A tryptophan on one helix, flanked by arginines and aliphatic side chains, is the landmark of this site on a nucleotidyltransferase domain-containing protein from a Candidatus Bathyarchaeota archaeon. The binder is a nanobody (VHH), numbered sequentially along its chain. Nothing here is measured: the structures are computed, and every binding outcome is inferred from them.

Target sequence: MIEDKLSDAISKLAGKVGLRVNSIVLFGSRGKAEELPWSDVDLLIISEGFSNMKRWDRVRLVLENWDYEKPVEPVCLAPNEVSETNPFIWEVCREGVAVMDDGTFNALRTKCLKYLDENGFQRIKYGYVKRR

Starting nanobody: QVQLQESGGGLVQAGGSLRLSCAASGTSIEYSLAGWYRQAPGKEREFVAAINIVGKAYYADSVKGRFTISRDNAKNTVYLQMNSLKPEDTAVYYCAVKRLRSDPERRPAYWGQGTQVTVSS

Folding the sequences together gives this model.
Amino acid sequence: MIEDKLSDAISKLAGKVGLRVNSIVLFGSRGKAEELPWSDVDLLIISEGFSNMKRWDRVRLVLENWDYEKPVEPVCLAPNEVSETNPFIWEVCREGVAVMDDGTFNALRTKCLKYLDENGFQRIKYGYVKRR
Amino acid sequence: QVQLQESGGGLVQAGGSLRLSCAASGTSIEYSLAGWYRQAPGKEREFVAAINIVGKAYYADSVKGRFTISRDNAKNTVYLQMNSLKPEDTAVYYCAVKRLRSDPERRPAYWGQGTQVTVSS
């Protein structure tokens, strides 16, 4: 369950970026042992509108339109840039909560689970290991 | 290799000011969230301030209105202007940077070695 203030901030962000947003996924900072509370809102943002933008321009757009008491660390990808074979994406699929989703993230999660199963990766407490 | 070097600490009387600097090498801070933490003896390290790549700053409640974080990307340096210092601000101050992600990869935070700030009453 997501705090109302944070959900409102994410909804405002989606309305301000001027792009159709496919998914916004809030995920945890588990495994960021060197990170302290100044950077605790992690978002995966998927939009077809990002395809024609340089990667850093996407990040700047989100940062410029983020209105919340804590900073955001966005990952901004077009749908075709998201791969079910990327360990970072596995963590988002495992622990993420879709705040907004037109089905894009749900499909990604399904692909990730299938990929992990078919390739012998087994879920453990803090990651994955490959069975022999 | 990333290195962060803090400077500008020292002994100052209550009500005084200090300006801390954090010079980075081995990475450009242009794409990093940068910030300051502090640790007093016997206490856990605590957040002080952070500034993102578009210049928006965030502060702990205990320092709002007294401290100002800034960055100079051309000099690859982060600053903390500390005004109206109190004995409670006595701590080792650490600079930290974390490169934001343009790609779906984890990025570690890097820390400086710290600089001592001592505020006498």

Each mutant carries one swap in the nanobody and is compared with the parent, the best design up to that point.

Glu30Phe alters a CDR1 residue that has no consistent contact with the target. Bearing this swap, the nanobody is predicted to bind with about unchanged strength, and the parent stays. The new ring only grazes target Arg60, probably too far out on the rim to contribute.

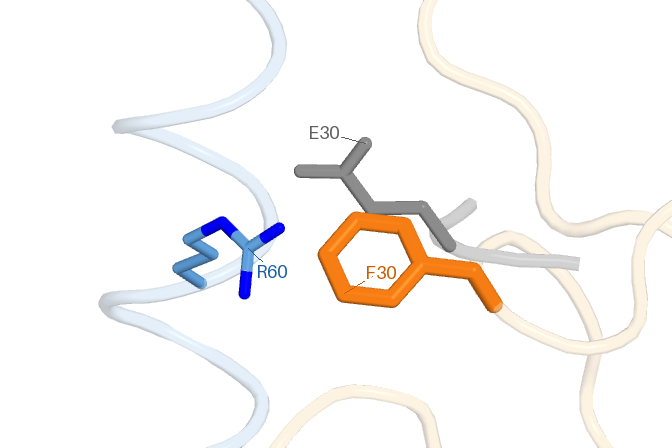
Glu30Phe near target Arg60, with the old side chain in gray, the new one in orange and target residues in blue. The close-ups each come from a single predicted structure, whose polar contacts are dashed; a bond that most other predictions lack is treated as absent in the text.

Ser102Val changes a CDR3 serine lying against target Arg55 and Trp56. Predicted affinity goes up, and this mutant becomes the parent. Valine touches the same two residues, while framework Phe47 loses contact with target Trp38. An indole ring and an arginine's hydrocarbon stem likely suit a nonpolar neighbor better than a small hydroxyl.

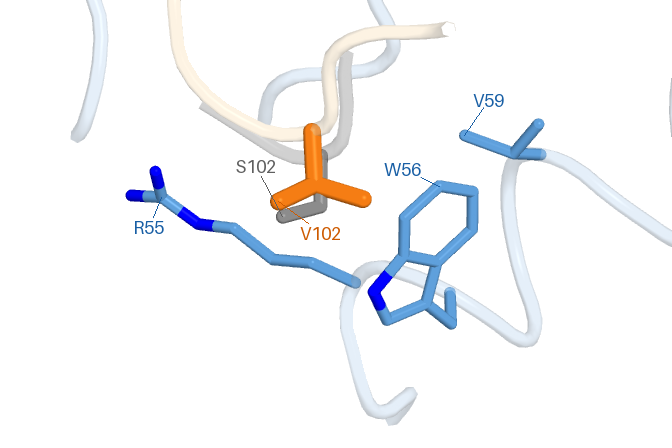
Ser102Val with target Arg55, Trp56 and Val59.

Lys98Ser shortens a CDR3 lysine that rests on target Glu73 and forms a salt bridge with it. With serine in place, the nanobody is predicted to underperform the parent, and lysine is kept. Serine scarcely reaches the glutamate, and CDR2 Val54 also loses target Arg60 and Glu64. Leaving the carboxylate without this polar partner is the likely cost.

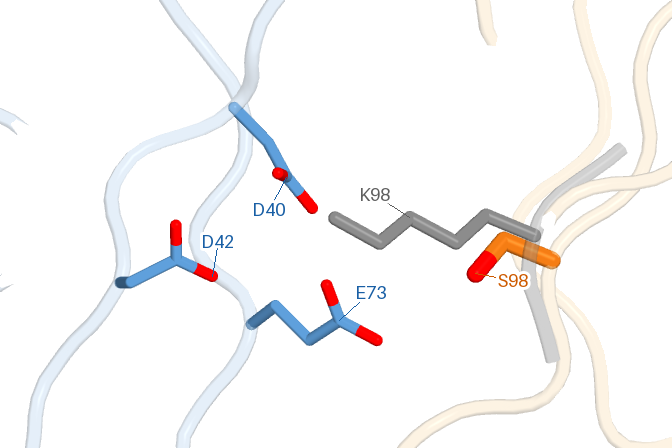
Lys98Ser with target Asp40, Asp42 and Glu73.

Val102Lys replaces the valine now sitting against target Arg55 and Trp56. Modelled binding holds about steady, so valine remains. Lysine contacts both residues, its methylene chain presumably supplying the nonpolar surface that valine does.

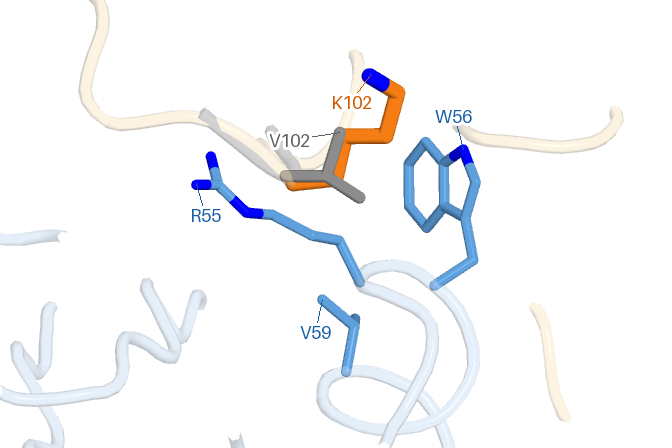
Val102Lys with target Arg55, Trp56 and Val59.

Asn52Arg enlarges a CDR2 residue that only brushes target Leu63. The predicted affinity trails the parent's by a wide margin, and the swap is dropped. No reliable bound arrangement emerges, so contacts cannot explain the result. A long, charged side chain may simply not fit beside this hydrophobic surface.

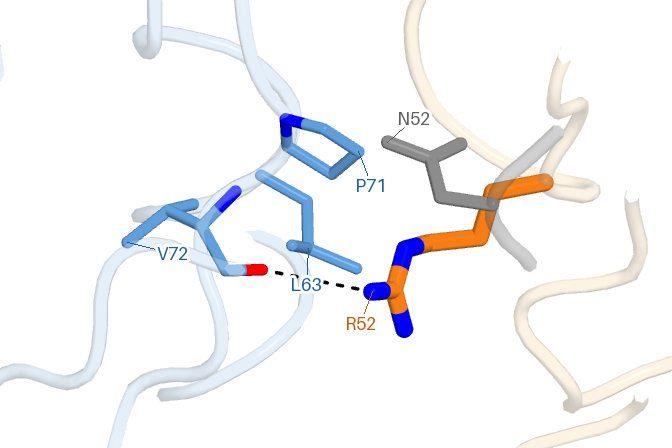
Asn52Arg with target Leu63, Pro71 and Val72.

Arg106Leu replaces a CDR3 arginine that forms a salt bridge with target Glu91. Against the parent, the mutant is computed to be worse, and arginine stays. Leucine finds no lasting partner, and nanobody Pro104 and Trp111 lose target Ile89 and Leu36, respectively. The ion pair may help hold this stretch of the loop on the target.

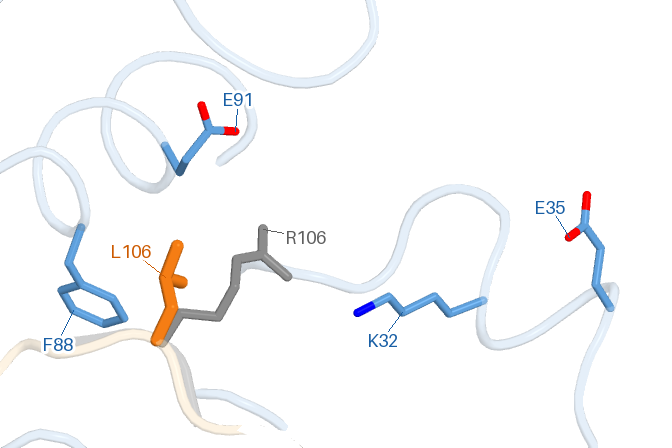
Arg106Leu with target Lys32, Glu35, Phe88 and Glu91.

Pro104Thr changes a CDR3 proline that contacts target Leu77, Phe88 and Ile89 and hydrogen-bonds through its backbone to target Asn86. Bearing threonine, the nanobody is predicted to bind more strongly, and the mutant becomes the parent. Threonine hydrogen-bonds to Asn86 and nestles against both it and Phe88. Its hydroxyl and methyl plausibly match this mixed polar and aromatic patch. The gain comes despite two lost salt bridges, from nanobody Arg101 to target Asp42 and from nanobody Asp103 to target Arg55.

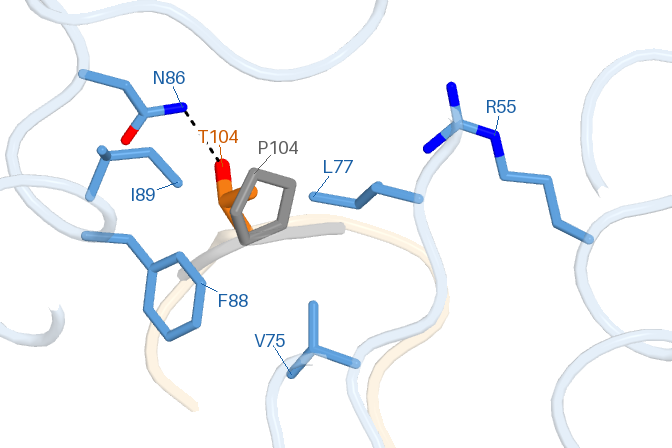
Pro104Thr with target Arg55, Val75, Leu77, Asn86, Phe88 and Ile89.

Thr104Asn exchanges that threonine, with its contacts to target Asn86 and Phe88, for an amide. Predicted affinity goes down, and threonine is retained. The hydrogen bond and the Phe88 contact survive, but close packing on Asn86 does not, and new salt bridges from nanobody Arg101 to target Asp42 and Glu73 fail to compensate. Threonine's compact, branched shape seems to matter as well as its polarity.

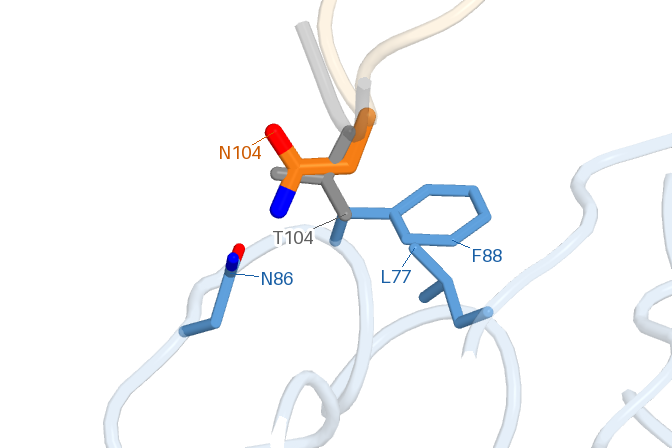
Thr104Asn with target Leu77, Asn86 and Phe88.

Tyr31Ser removes a CDR1 ring that leans on target Trp56. With this swap in place, the nanobody is expected to fall short of the parent, which stands. Serine still touches the tryptophan, but presumably covers much less of it. Other contacts slip too, including the backbone hydrogen bond from nanobody Val102 to target Arg55.

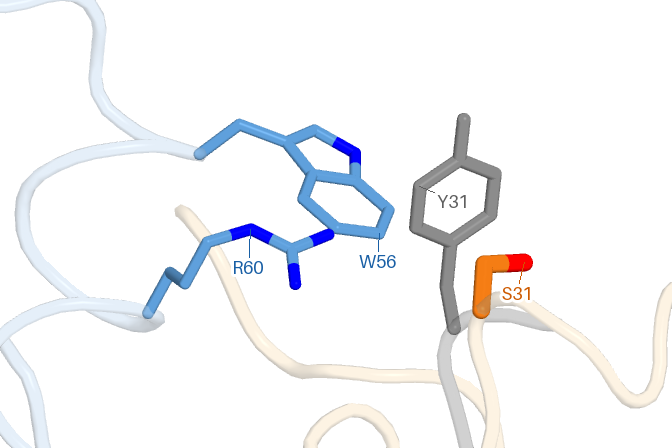
Tyr31Ser with target Trp56 and Arg60.

Tyr58Lys replaces a CDR2 tyrosine lying across target Lys70 and Pro71. Modelled binding drops sharply, and the swap is discarded. The lysine instead forms a salt bridge with target Asp67 and a hydrogen bond to the backbone of target Tyr68, while nanobody Lys56 loses its bond to the backbone of target Trp66. Exposed polar contacts are apparently a poor trade for a ring against a proline and a lysine stem.

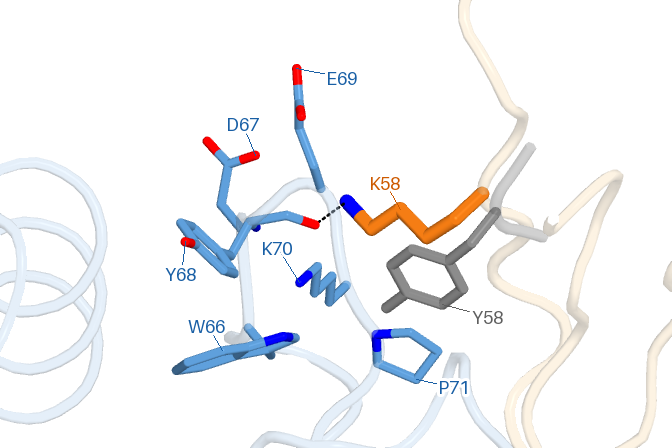
Tyr58Lys with the target loop from Trp66 to Pro71.

Lys56Arg alters a CDR2 lysine that touches target Glu64 and hydrogen-bonds to the backbones of target Glu64 and Trp66. The predicted affinity roughly equals the parent's, so lysine stays. Arginine keeps only the Trp66 bond, suggesting that either long donor serves and that the Glu64 contacts are dispensable.

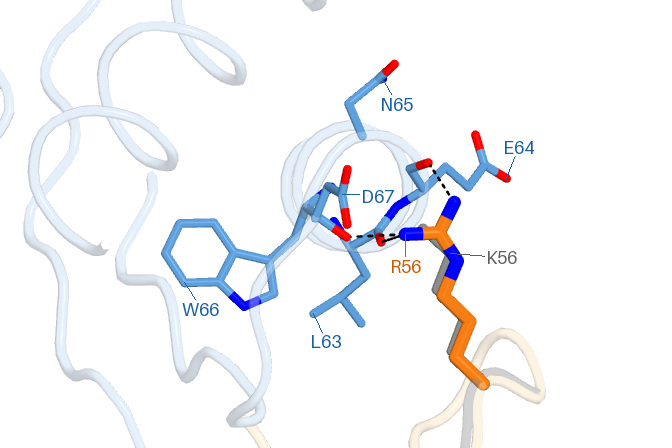
Lys56Arg with the target segment from Leu63 to Asp67.

Leu100Tyr enlarges a CDR3 leucine that contacts target Trp56 and Glu73. Against the parent, the mutant is computed to be better, and it takes over. Tyrosine gives up Glu73 but keeps Trp56 and adds target Val59, Leu63 and Pro74. The ring probably fills a hydrophobic hollow between helix and strand that leucine only partly occupies.

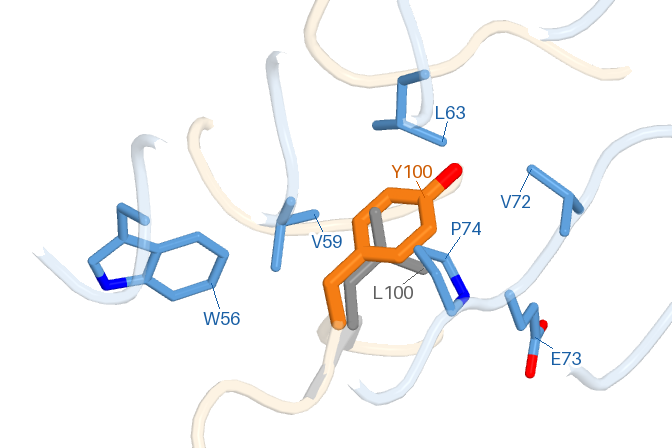
Leu100Tyr with target Trp56, Val59, Leu63, Val72, Glu73 and Pro74.

Lys98His returns to the lysine paired with target Glu73. Bearing histidine, the nanobody is predicted to bind about as strongly as before, and the parent is unchanged. A hydrogen bond replaces the salt bridge. Taken with the serine mutant, this suggests that reaching Glu73 with a polar group matters more than carrying a full charge.

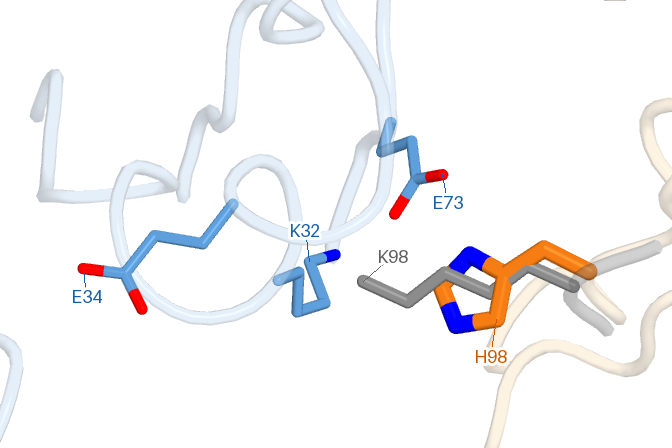
Lys98His with target Lys32, Glu34 and Glu73.

Val102Ile adds a carbon to the valine that contacts target Arg55 and Trp56 and bonds to Arg55 through its backbone. Predicted affinity is essentially flat, and valine is kept. All these contacts persist, so valine seems already to cover the useful surface.

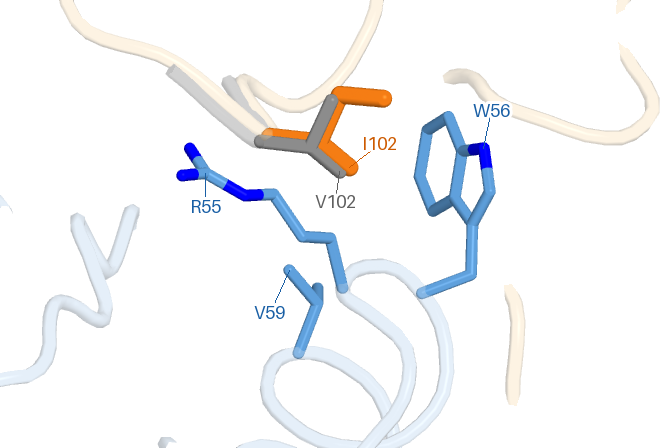
Val102Ile with target Arg55, Trp56 and Val59.

Tyr31Phe takes the hydroxyl from the ring resting on target Trp56. With phenylalanine in place, the nanobody is expected to match the parent, which is retained. The contact is preserved, and since serine falls short here, the ring appears to be what counts.

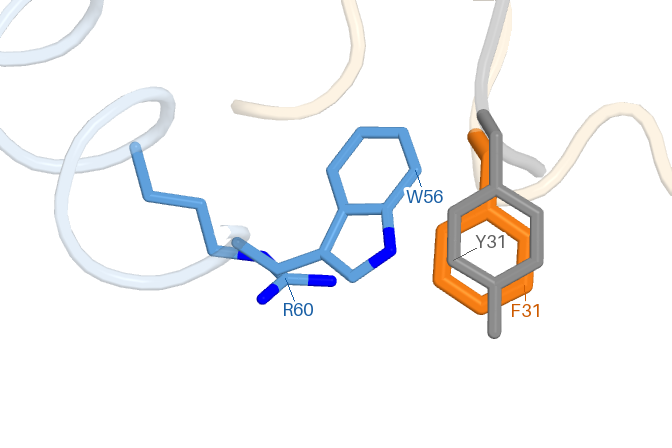
Tyr31Phe with target Trp56 and Arg60.

Ile53Phe enlarges a CDR2 residue that sits against target Trp56 and Leu63. Modelled binding stays about level, so isoleucine remains. The ring additionally reaches target Val59 and Arg60, and framework Tyr37 trades its contact with target Leu36 for a hydrogen bond to the backbone of target Trp38. The contacts do not reveal why the broader footprint brings no gain.

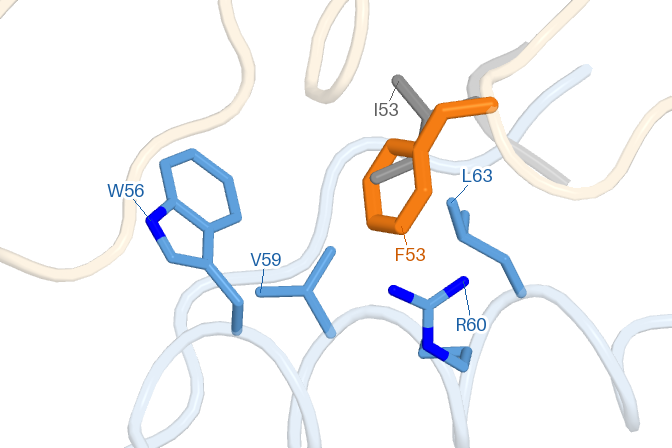
Ile53Phe with target Trp56, Val59, Arg60 and Leu63.

The best design overall carries Ser102Val + Pro104Thr + Leu100Tyr, all in CDR3. It is predicted to bind far better than the starting nanobody, with a confidently modelled interface.

Final nanobody: QVQLQESGGGLVQAGGSLRLSCAASGTSIEYSLAGWYRQAPGKEREFVAAINIVGKAYYADSVKGRFTISRDNAKNTVYLQMNSLKPEDTAVYYCAVKRYRVDTERRPAYWGQGTQVTVSS

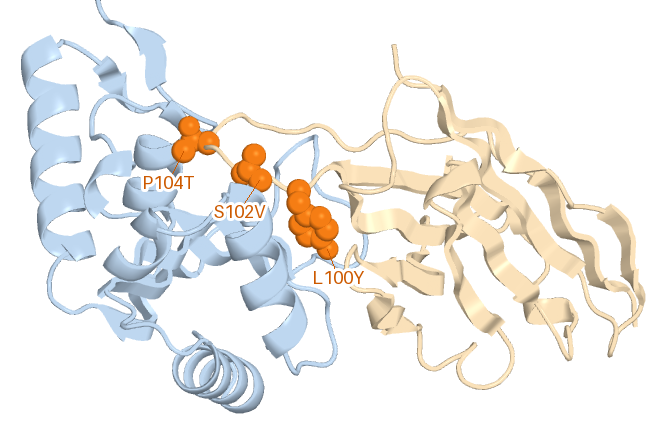
The final complex, with the target in pale blue, the nanobody in pale orange and the side chains that differ from the start as orange spheres.

For this target, the predictions favor a binder that surrounds Trp56 and its hydrophobic neighbors. That means an aromatic ring at nanobody position 31, tyrosine at 100 reaching target Val59, Leu63 and Pro74, isoleucine or phenylalanine at 53, and a side chain with nonpolar bulk at 102, where valine is enough. Around this core, they favor tyrosine at 58 over target Lys70 and Pro71, and threonine at 104 against target Asn86 and Phe88. The preferred polar anchors are lysine or histidine at 98 for target Glu73, arginine at 106 for target Glu91, and lysine or arginine at 56 for the backbone of target Trp66. Framework Tyr37, Phe47 and Trp111, none of them varied, cover the target loop from Leu36 to Trp38.

The predictions most strongly disfavor arginine at nanobody position 52 and lysine at 58, and also count against serine at 31, 98 or 102, asparagine at 104 and leucine at 106. New salt bridges do not make up for lost packing in these models, and extra bulk at 30, 53 or beyond valine at 102 brings no predicted benefit.